The target is 8-oxo-dGDP phosphatase NUDT18 from Danio rerio.

Target sequence: MDSQSSILEENLEKILRGEGLEFDSVAEQVDPVTLRKNVCYIVGAVIFNSKEEVLMVQEAKRECYGRWYLPAGRMEECESILEALQREVREEAGIDCQPITLLLVQEQGPRWVRFIFLAEETGGSLKTTAEADDESLQAHWWDRKSPLPLRAHDILSLIDAGLKYRRNPWFPVTQPVDFPCHVVCQRLFLTFISSRADADDRLWLLMSNNNTSHHPRLPIVVSFRTYISKAVSKLIEDCMPSSYISVHIRGILGVQHNGRIPGKTDGICFNTLVLLENTEEGAEIGSPPSLETDCYRWQEVTNQGLKAKIIERIKDGSVLPFQSL

Starting binder sequence: SETVRITITVEGSPEEIREFLKRVEEIAKRLGLWVVVIRENGRVEIEIRGDPEEVKKLAEEILRIARELGLTVTVEIEVKE

The two are predicted to dock like this:
């Protein structure tokens, strides 16, 4: 086993555990994104009490005055994602919280991203009407059955996801990790599974050839003026331009963000699990699709323990969901 | 001489999406067009690129199948390359 194979396997294990990797610039000359200029990040919290009632806040803003929603708001400069969550819950509901896991990452149009968390109350006290301000009028535990005038109904599925996860987690705890990033991008765990009737499945990963590192790296696709999910199609076009290609974005293995230096570290790297569902004749004989560039290569995962972990995550869908709106 | 790119977004139940994609794959392979399908949850984006007449044929077939299955459909059209 050579040192490059060992380093790759260690890095893959880190990503599978949600730990992240140091982010190197592998993109072309792409200007850094800037929070509150050309990206907008939203945090939202699903918090239950012992009766399984959910924490709700009554909106103070003129557009939705008196309507109810989850504690949620925009990230501010120099904050981590977790700091923004804790700040918003405290400001709107009076509650201190500890994040448990991301439940869902959502995107809408260019560079709008929302992070929904399951979290637990650790202190504070519910904001009362006597404490009403421009952040919120009050906070309440909602039994999820009594009539309540909601700001929007999108939160109902989020609350249900929180209950489901709390009772029976279906993916490992996944939280943002403290690594700087200057763009909105995905590091791709782009997989192909080769199946044969009389043998174990074989697993292939798409690897980048053209880097300055002495070990292989996972491809990075930068989202520029389009949905984050669509950035994958550009890579497919560059590598596999001549056939029907189906990819299934399984979800997110990890989220990397720092936010410490406005205009320089305001980006986010998503470590994304993607399954290439190639139905061409070559795929039926157990080989990944041919690549029409030397910028990438297929790398077979021969470590049996690692292969099994990756295949299980793909087949069970045991990953943080990602949703384009 | 020109190529057209269109994006069709389809939403539905997992079973409806599975049926839809089987039928789309059969037609796309028969026409030999460049087609990239991106799936996530109950949402599918289909990117088609090629000769305008052939892309139109495939897009019309996709839209017909989506309507037969009661799926929600959005279409965007771009001219690139």
């Amino acid at each position: 086993m050579d040192s490059q194979s060992s380093i790759l396997e260690e890095n893959l294990e880190k990503i599978l555990r949600g730990e992240g990797l140091e982010f190197d610039s592998v993109a072309e000359q792409v200007d850094p994104v800037t929070l509150r200029k050309n990206v907008c990040y939203i945090v939202g919290a699903v918090i239950f009490n012992s009766k399984e009632e959910v924490l709700m806040v009554q909106e103070a803003k003129r557009e939705c005055y008196g309507r109810w929603y989850l504690p949620a708001g925009r990230m501010e400069e120099c904050e981590s994602i977790l700091e923004a969550l804790q700040r918003e819950v405290r400001e709107e509901a009076g509650i201190d919280c500890q994040p448990i896991t991301l439940l869902l990452v959502q995107e809408q149009g260019p560079r709008w991203v929302r992070f929904i968390f399951l979290a637990e109350e650790t202190g504070g006290s519910l904001k009362t009407t006597a404490e009403a301000d421009d952040e919120s009028l009050q906070a309440h535990w909602w039994d999820r059955k009594s009539p309540l005038p909601l700001r929007a109904h999108d939160i109902l599925s989020l609350i249900d996801a929180g209950l489901k996860y709390r009772r029976n987690p279906w993916f490992p705890v996944t939280q943002p990790v403290d690594f700087p990033c200057h763009v909105v991008c995905q590091r791709l765990f782009l997989t192909f599974i080769s199946s044969r009737a009389d043998a174990d499945d074989r697993l292939w990963l798409l690897m980048s050839n053209n880097n300055t590192s002495h070990h292989p790296r996972l491809p990075i696709v930068v989202s520029f003026r389009t949905y984050i999910s669509k950035a994958v199609s550009k890579l497919i076009e560059d590598c596999m331009p001549s056939s029907y290609i189906s990819v299934h974005i399984r979800g997110i293995l990890g989220v990397q963000h720092n936010g410490r230096i406005p205009g320089k570290t305001d980006g986010i790297c998503f470590n994304t699990l993607v399954l290439l569902e190639n139905t061409e004749e070559g795929a039926e004989i157990g080989s990944p699709p041919s690549l029409e560039t030397d910028c990438y290569r297929w790398q077979e995962v021969t470590n049996q323990g690692l292969k099994a972990k990756i295949i299980e995550r793909i087949k069970d869908g045991s990953v943080l969901p990602f949703q384009s709106l | 001489s020109e190529t057209v790119r269109i994006t069709i977004t389809v939403e539905g139940s997992p079973e409806e999406i599975r049926e839809f994609l089987k039928r789309v794959e059969e037609i796309a392979k028969r026409l030999g067009l460049w087609v990239v399908v991106i799936r996530e949850n109950g949402r599918v984006e289909i990117e088609i690129r090629g000769d305008p007449e052939e892309v139109k044929k495939l897009a019309e077939e996709i839209l017909r199948i989506a309507r037969e299955l009661g799926l929600t459909v959005t279409v965007e059209i771009e001219v690139k390359e």

All structures and effects on binding described here are computed, not measured.

## Variant 1: T74E

T74E ranks about the same as the starting design, which remains the baseline. Position 74 lies on the binder's fourth strand, where neither threonine nor glutamate steadily touches the target, so the added charge probably finds no partner.

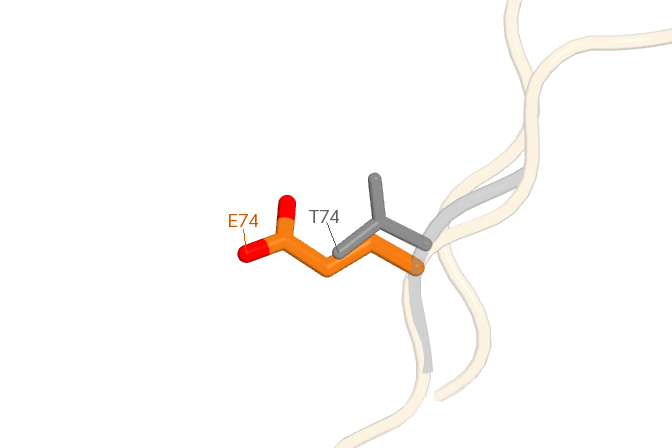
T74E, with the old side chain gray and the new one orange; target residues, blue in close-ups, are too distant to appear. Here and below, any dashes link polar atoms that lie close in one sampled model; the description keeps to bonds found in a majority of the models.

## Variant 2: G42N

G42N leaves the ranking essentially unchanged and is not kept. In the loop between the binder's second and third strands, asparagine makes no lasting target contact, and neither does the glycine it replaces.

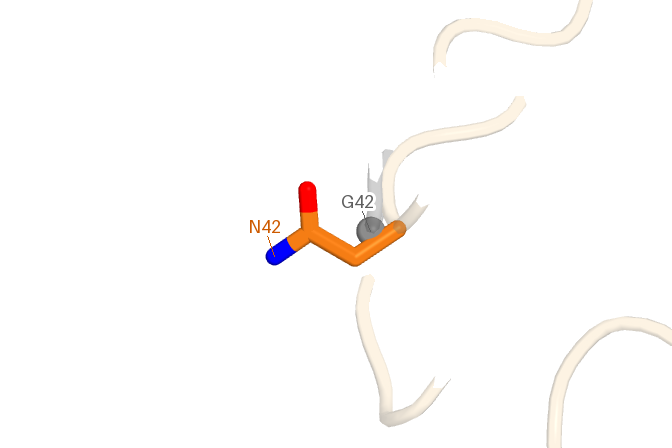
G42N, with no target residue near enough to draw.

## Variant 3: T74E and K80G

Pairing T74E with K80G also ranks level with the baseline, so neither is retained. Both fourth-strand positions lack steady target contacts before and after, which may explain why making this strand more negative matters little.

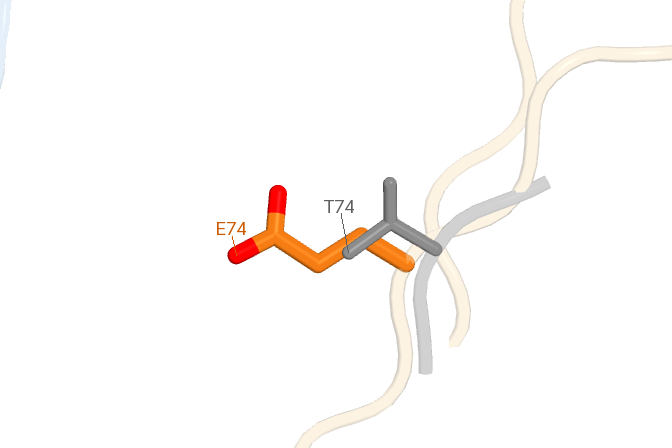
T74E, with no target residue within drawing range.

## Variant 4: G32D and E45W

Together, G32D and E45W rank far better and become the baseline. On the binder's third strand, Glu45 only grazes target Lys230, whereas Trp45 packs against target Tyr227, Lys230 and Ser324. A broad aromatic ring can cover both a tyrosine and the hydrocarbon stem of a lysine, surfaces that glutamate buries poorly. Elsewhere, binder Arg39 gains a hydrogen bond to target His248, and binder Thr7 loses its bond to target Lys230.

Binder loop position 32 has no steady target contact as either residue. The new packing is therefore the likelier explanation, although neither substitution is tested alone.

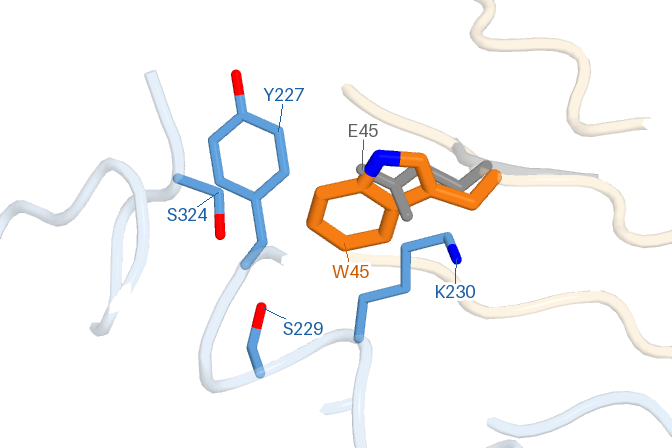
E45W beside target Tyr227, Ser229, Lys230 and Ser324.

## Variant 5: T7R and E40M

T7R with E40M makes no appreciable difference to the ranking, and the baseline stands. Glu40, on the binder's second strand, hydrogen-bonds to target Ser229 and Ser324 but sits near the like charge of target Glu107. Methionine exchanges all this for packing against target Ile228, Ile249 and Phe322. Arg7, on the binder's first strand, hydrogen-bonds to target Ser229, while binder Trp45 loses its packing with target Tyr227 and Lys230. These gains and losses plausibly cancel.

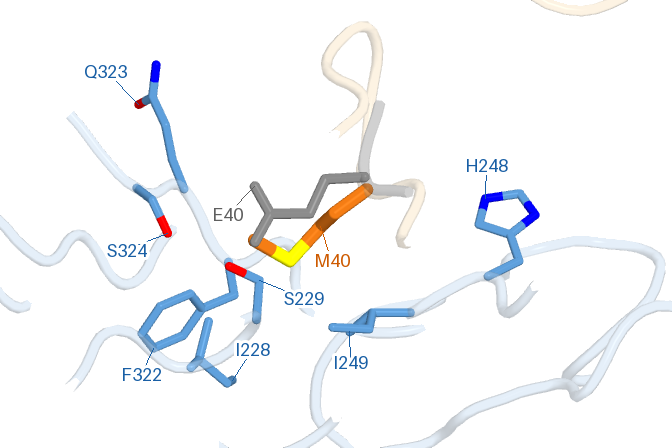
E40M among target Ile228, Ser229, His248, Ile249, Phe322, Gln323 and Ser324.

## Variant 6: G42N

On the current baseline, G42N ranks slightly better and is carried forward. Binder Asn42 still has no steady target contact, but its neighbor Arg43 gains a hydrogen bond to target Tyr227 and packing against target Leu325. Asparagine may subtly reshape the loop. Since the same substitution is neutral in variant 2, any benefit seems small and dependent on context.

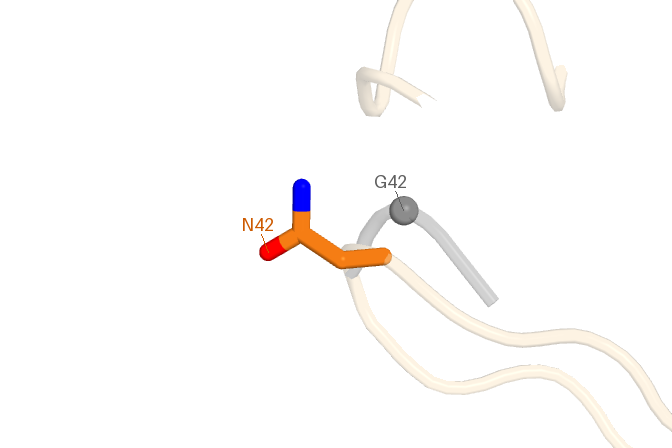
G42N, with no target residue close enough to show.

## Variant 7: T9I, D32P, W45Y and T74E

The combination of T9I, D32P, W45Y and T74E ranks on a par with the baseline and is set aside. Binder Tyr45 preserves the packing against target Tyr227 and Lys230, and hydrogen-bonds to target Ser324 where tryptophan packs against it. A smaller ring bearing a hydroxyl thus appears to be a fair exchange. Ile9, on the binder's first strand, only brushes target Tyr227, and binder positions 32 and 74 remain without steady partners.

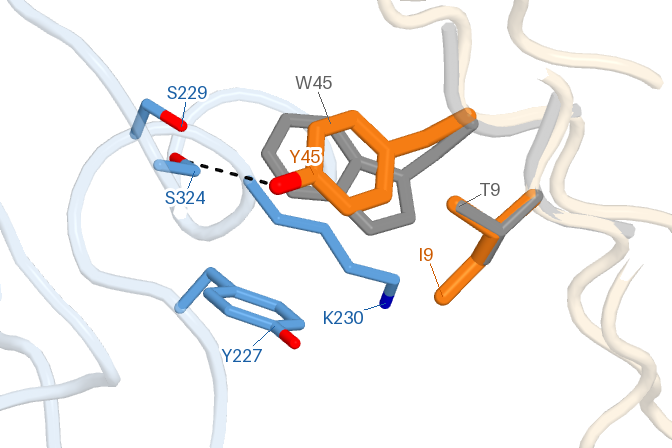
W45Y and T9I with target Tyr227, Ser229, Lys230 and Ser324.

## Variant 8: T9I and W45Y

With just T9I and W45Y, the ranking again holds steady, as does the baseline. Binder Tyr45 and Ile9 repeat their contacts from variant 7. The matching outcome suggests that D32P and T74E together contribute little there.

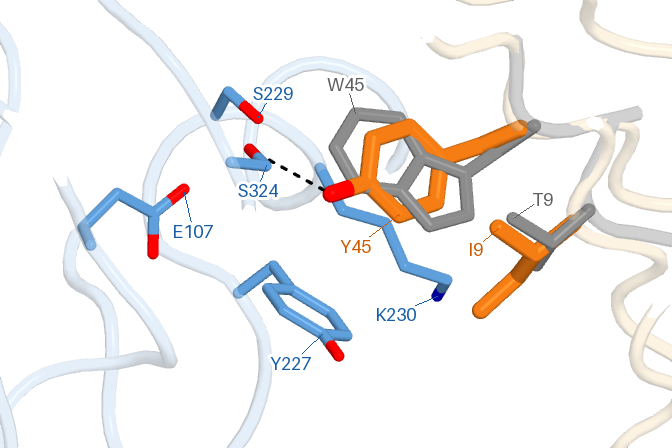
W45Y and T9I near target Glu107, Tyr227, Ser229, Lys230 and Ser324.

## Variant 9: W45Y, T74E and E81K

W45Y, T74E and E81K are predicted to leave the complex about as stable as before, and are not adopted. Binder Tyr45 again lies against target Tyr227 and Lys230 and bonds to Ser324. The charge changes, at binder position 74 and the C-terminus, involve no steady target contact and probably sit too far away to matter.

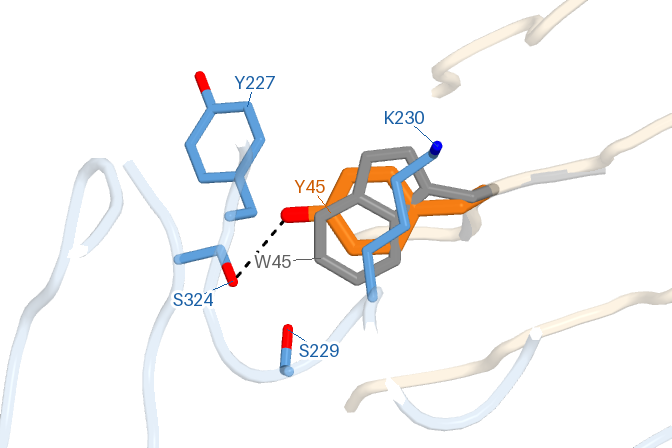
W45Y alongside target Tyr227, Ser229, Lys230 and Ser324.

## Variant 10: T3K, N41G and W45Y

Combining T3K, N41G and W45Y yields much the same ranking, leaving the baseline in place. Position 3, on the binder's first strand, does not engage the target in either form. Glycine removes the faint contact of binder loop residue Asn41 with target His248 and Arg250, apparently at little cost. Binder Tyr45 keeps its familiar packing and hydrogen bond.

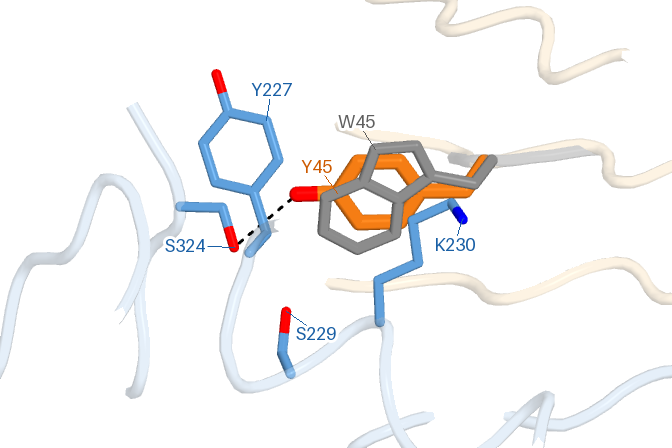
W45Y with target Tyr227, Ser229, Lys230 and Ser324 around it.

## Variant 11: R5N, R39T and E47H

R5N, R39T and E47H are together predicted to destabilize the complex and are dropped. Each removes a salt bridge. On the binder's first strand, Asn5 loses the link that arginine makes to target Glu237. On the second, Thr39 keeps the backbone hydrogen bonds to target Val247 and Ile249, but gives up the bridge to target Glu277 and the hydrogen bond to target His248. On the third, His47 still touches target Lys230 and bonds to Ser233, but no longer pairs with the lysine's charge.

Lost charge complementarity is the likely cause, though the cost cannot be assigned to any single substitution.

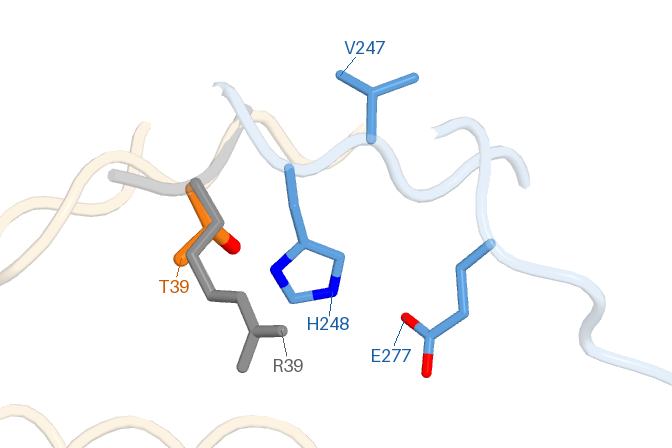
R39T beside target Val247, His248 and Glu277.

## Variant 12: T9I, R30G, D32P and W45Y

T9I, R30G, D32P and W45Y rank slightly better as a set, and all enter the baseline. Binder Tyr45 and Ile9 behave as before, while loop positions 30 and 32 have no steady target contact, old or new. Nearby, binder Trp34 gains packing against target Ile236 and a hydrogen bond to the backbone of target Met240. The salt bridge from binder Arg39 to target Glu277 is lost.

The neutral variant 7 differs only in carrying T74E and lacking R30G. Glycine may therefore help the loop settle Trp34 against the target, but no variant isolates that effect.

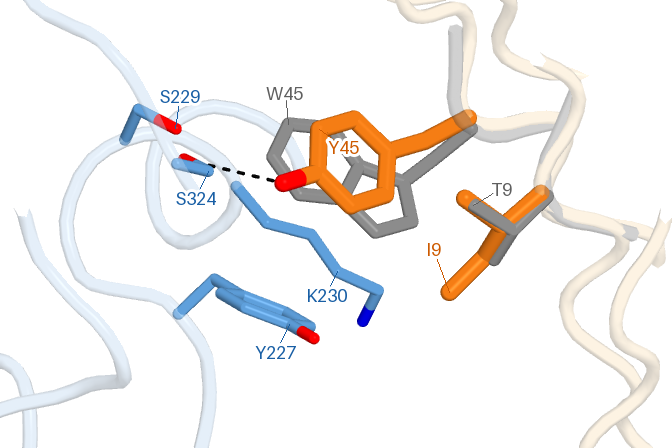
W45Y and T9I next to target Tyr227, Ser229, Lys230 and Ser324.

## Variant 13: E40M and E47Q

E40M plus E47Q ranks about even with the baseline and is not carried forward. Binder Met40 packs against target Ser229, Ile249, Phe322, Gln323 and Ser324, shedding both glutamate's hydrogen bonds and its like-charge encounter with target Glu107. Binder Gln47 keeps the hydrogen bond to target Ser233 but, being neutral, loses the salt bridge to target Lys230. The substitutions may each be harmless, or they may offset one another.

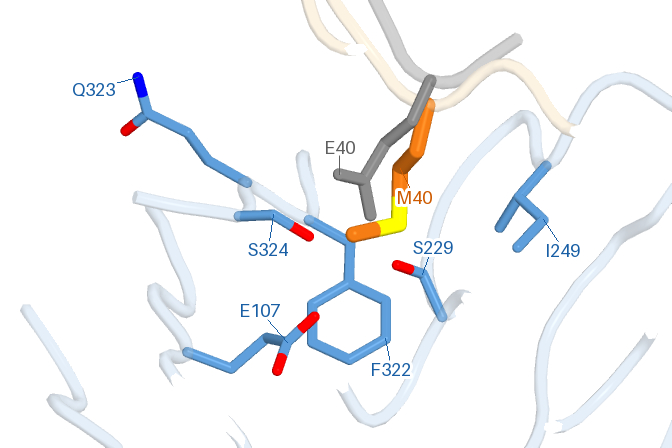
E40M amid target Glu107, Ser229, Ile249, Phe322, Gln323 and Ser324.

## Variant 14: E47Q and R49H

With E47Q and R49H, the design ranks worse, so the baseline is retained. Binder Gln47 again forfeits the bridge to target Lys230. Further along the third strand, the shorter, mostly uncharged His49 offers target Glu237 only a hydrogen bond in place of arginine's salt bridge. Binder Trp34 also loses its contacts with target Met240 and Pro241, but that happens without penalty in variant 13. The comparison points to R49H or the combined loss of charge pairs, unless E40M masks a cost of E47Q in that variant.

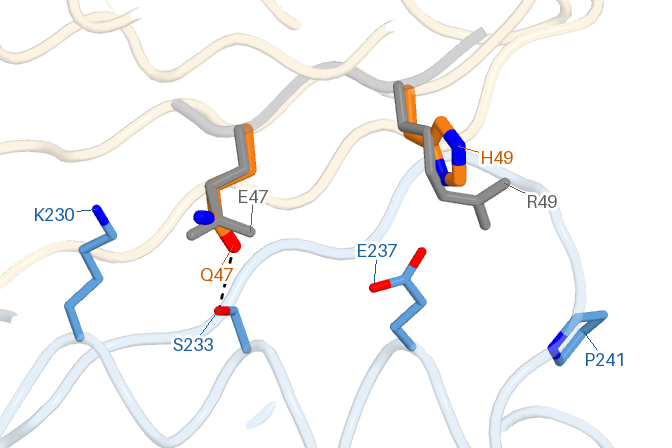
E47Q and R49H with target Lys230, Ser233, Glu237 and Pro241.

## What the predictions favor

The best design is variant 12, which ranks far better than the start and has a confidently predicted interface. Relative to the starting binder, it carries T9I, R30G, G32P, G42N and E45Y.

Final binder sequence: SETVRITIIVEGSPEEIREFLKRVEEIAKGLPLWVVVIRENNRVYIEIRGDPEEVKKLAEEILRIARELGLTVTVEIEVKE

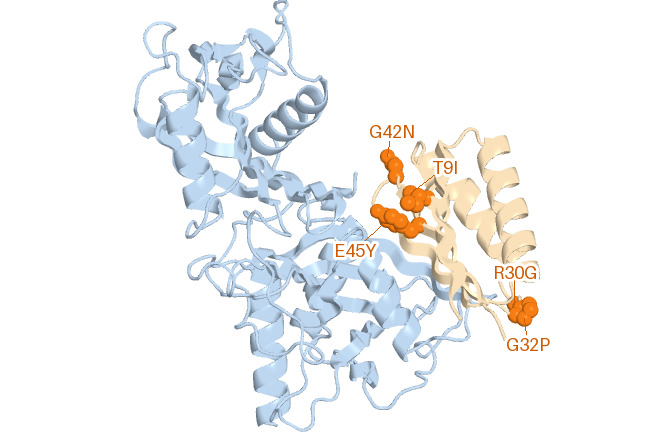
The final complex, with the target pale blue, the binder pale orange and side chains that differ from the start as orange spheres.

The modelled interface rests on strand pairing: the backbones of binder Val35, Val37 and Arg39 hydrogen-bond to target Ile245, Val247 and Ile249. Hydrophobic side chains from binder Trp34 through Ile38 cover target Ile236, Tyr244, Val247 and Ile249. That stretch is never varied, so its importance is inferred from contacts alone.

The predictions favor an aromatic residue at binder position 45, against target Tyr227 and Lys230. Its arrival accompanies the only large gain, and tryptophan and tyrosine serve about equally. They also favor complementary charges along the target helix, with binder Arg5 and Arg49 facing target Glu237 and binder Glu47 facing target Lys230. Binder position 40 appears to accept either hydrogen-bonding glutamate or hydrophobic methionine.

The change to avoid is replacing several salt-bridging residues together, since both variants that do so rank worse. Charge changes on the binder's fourth strand bring no predicted benefit, and loop substitutions appear to offer small, indirect gains.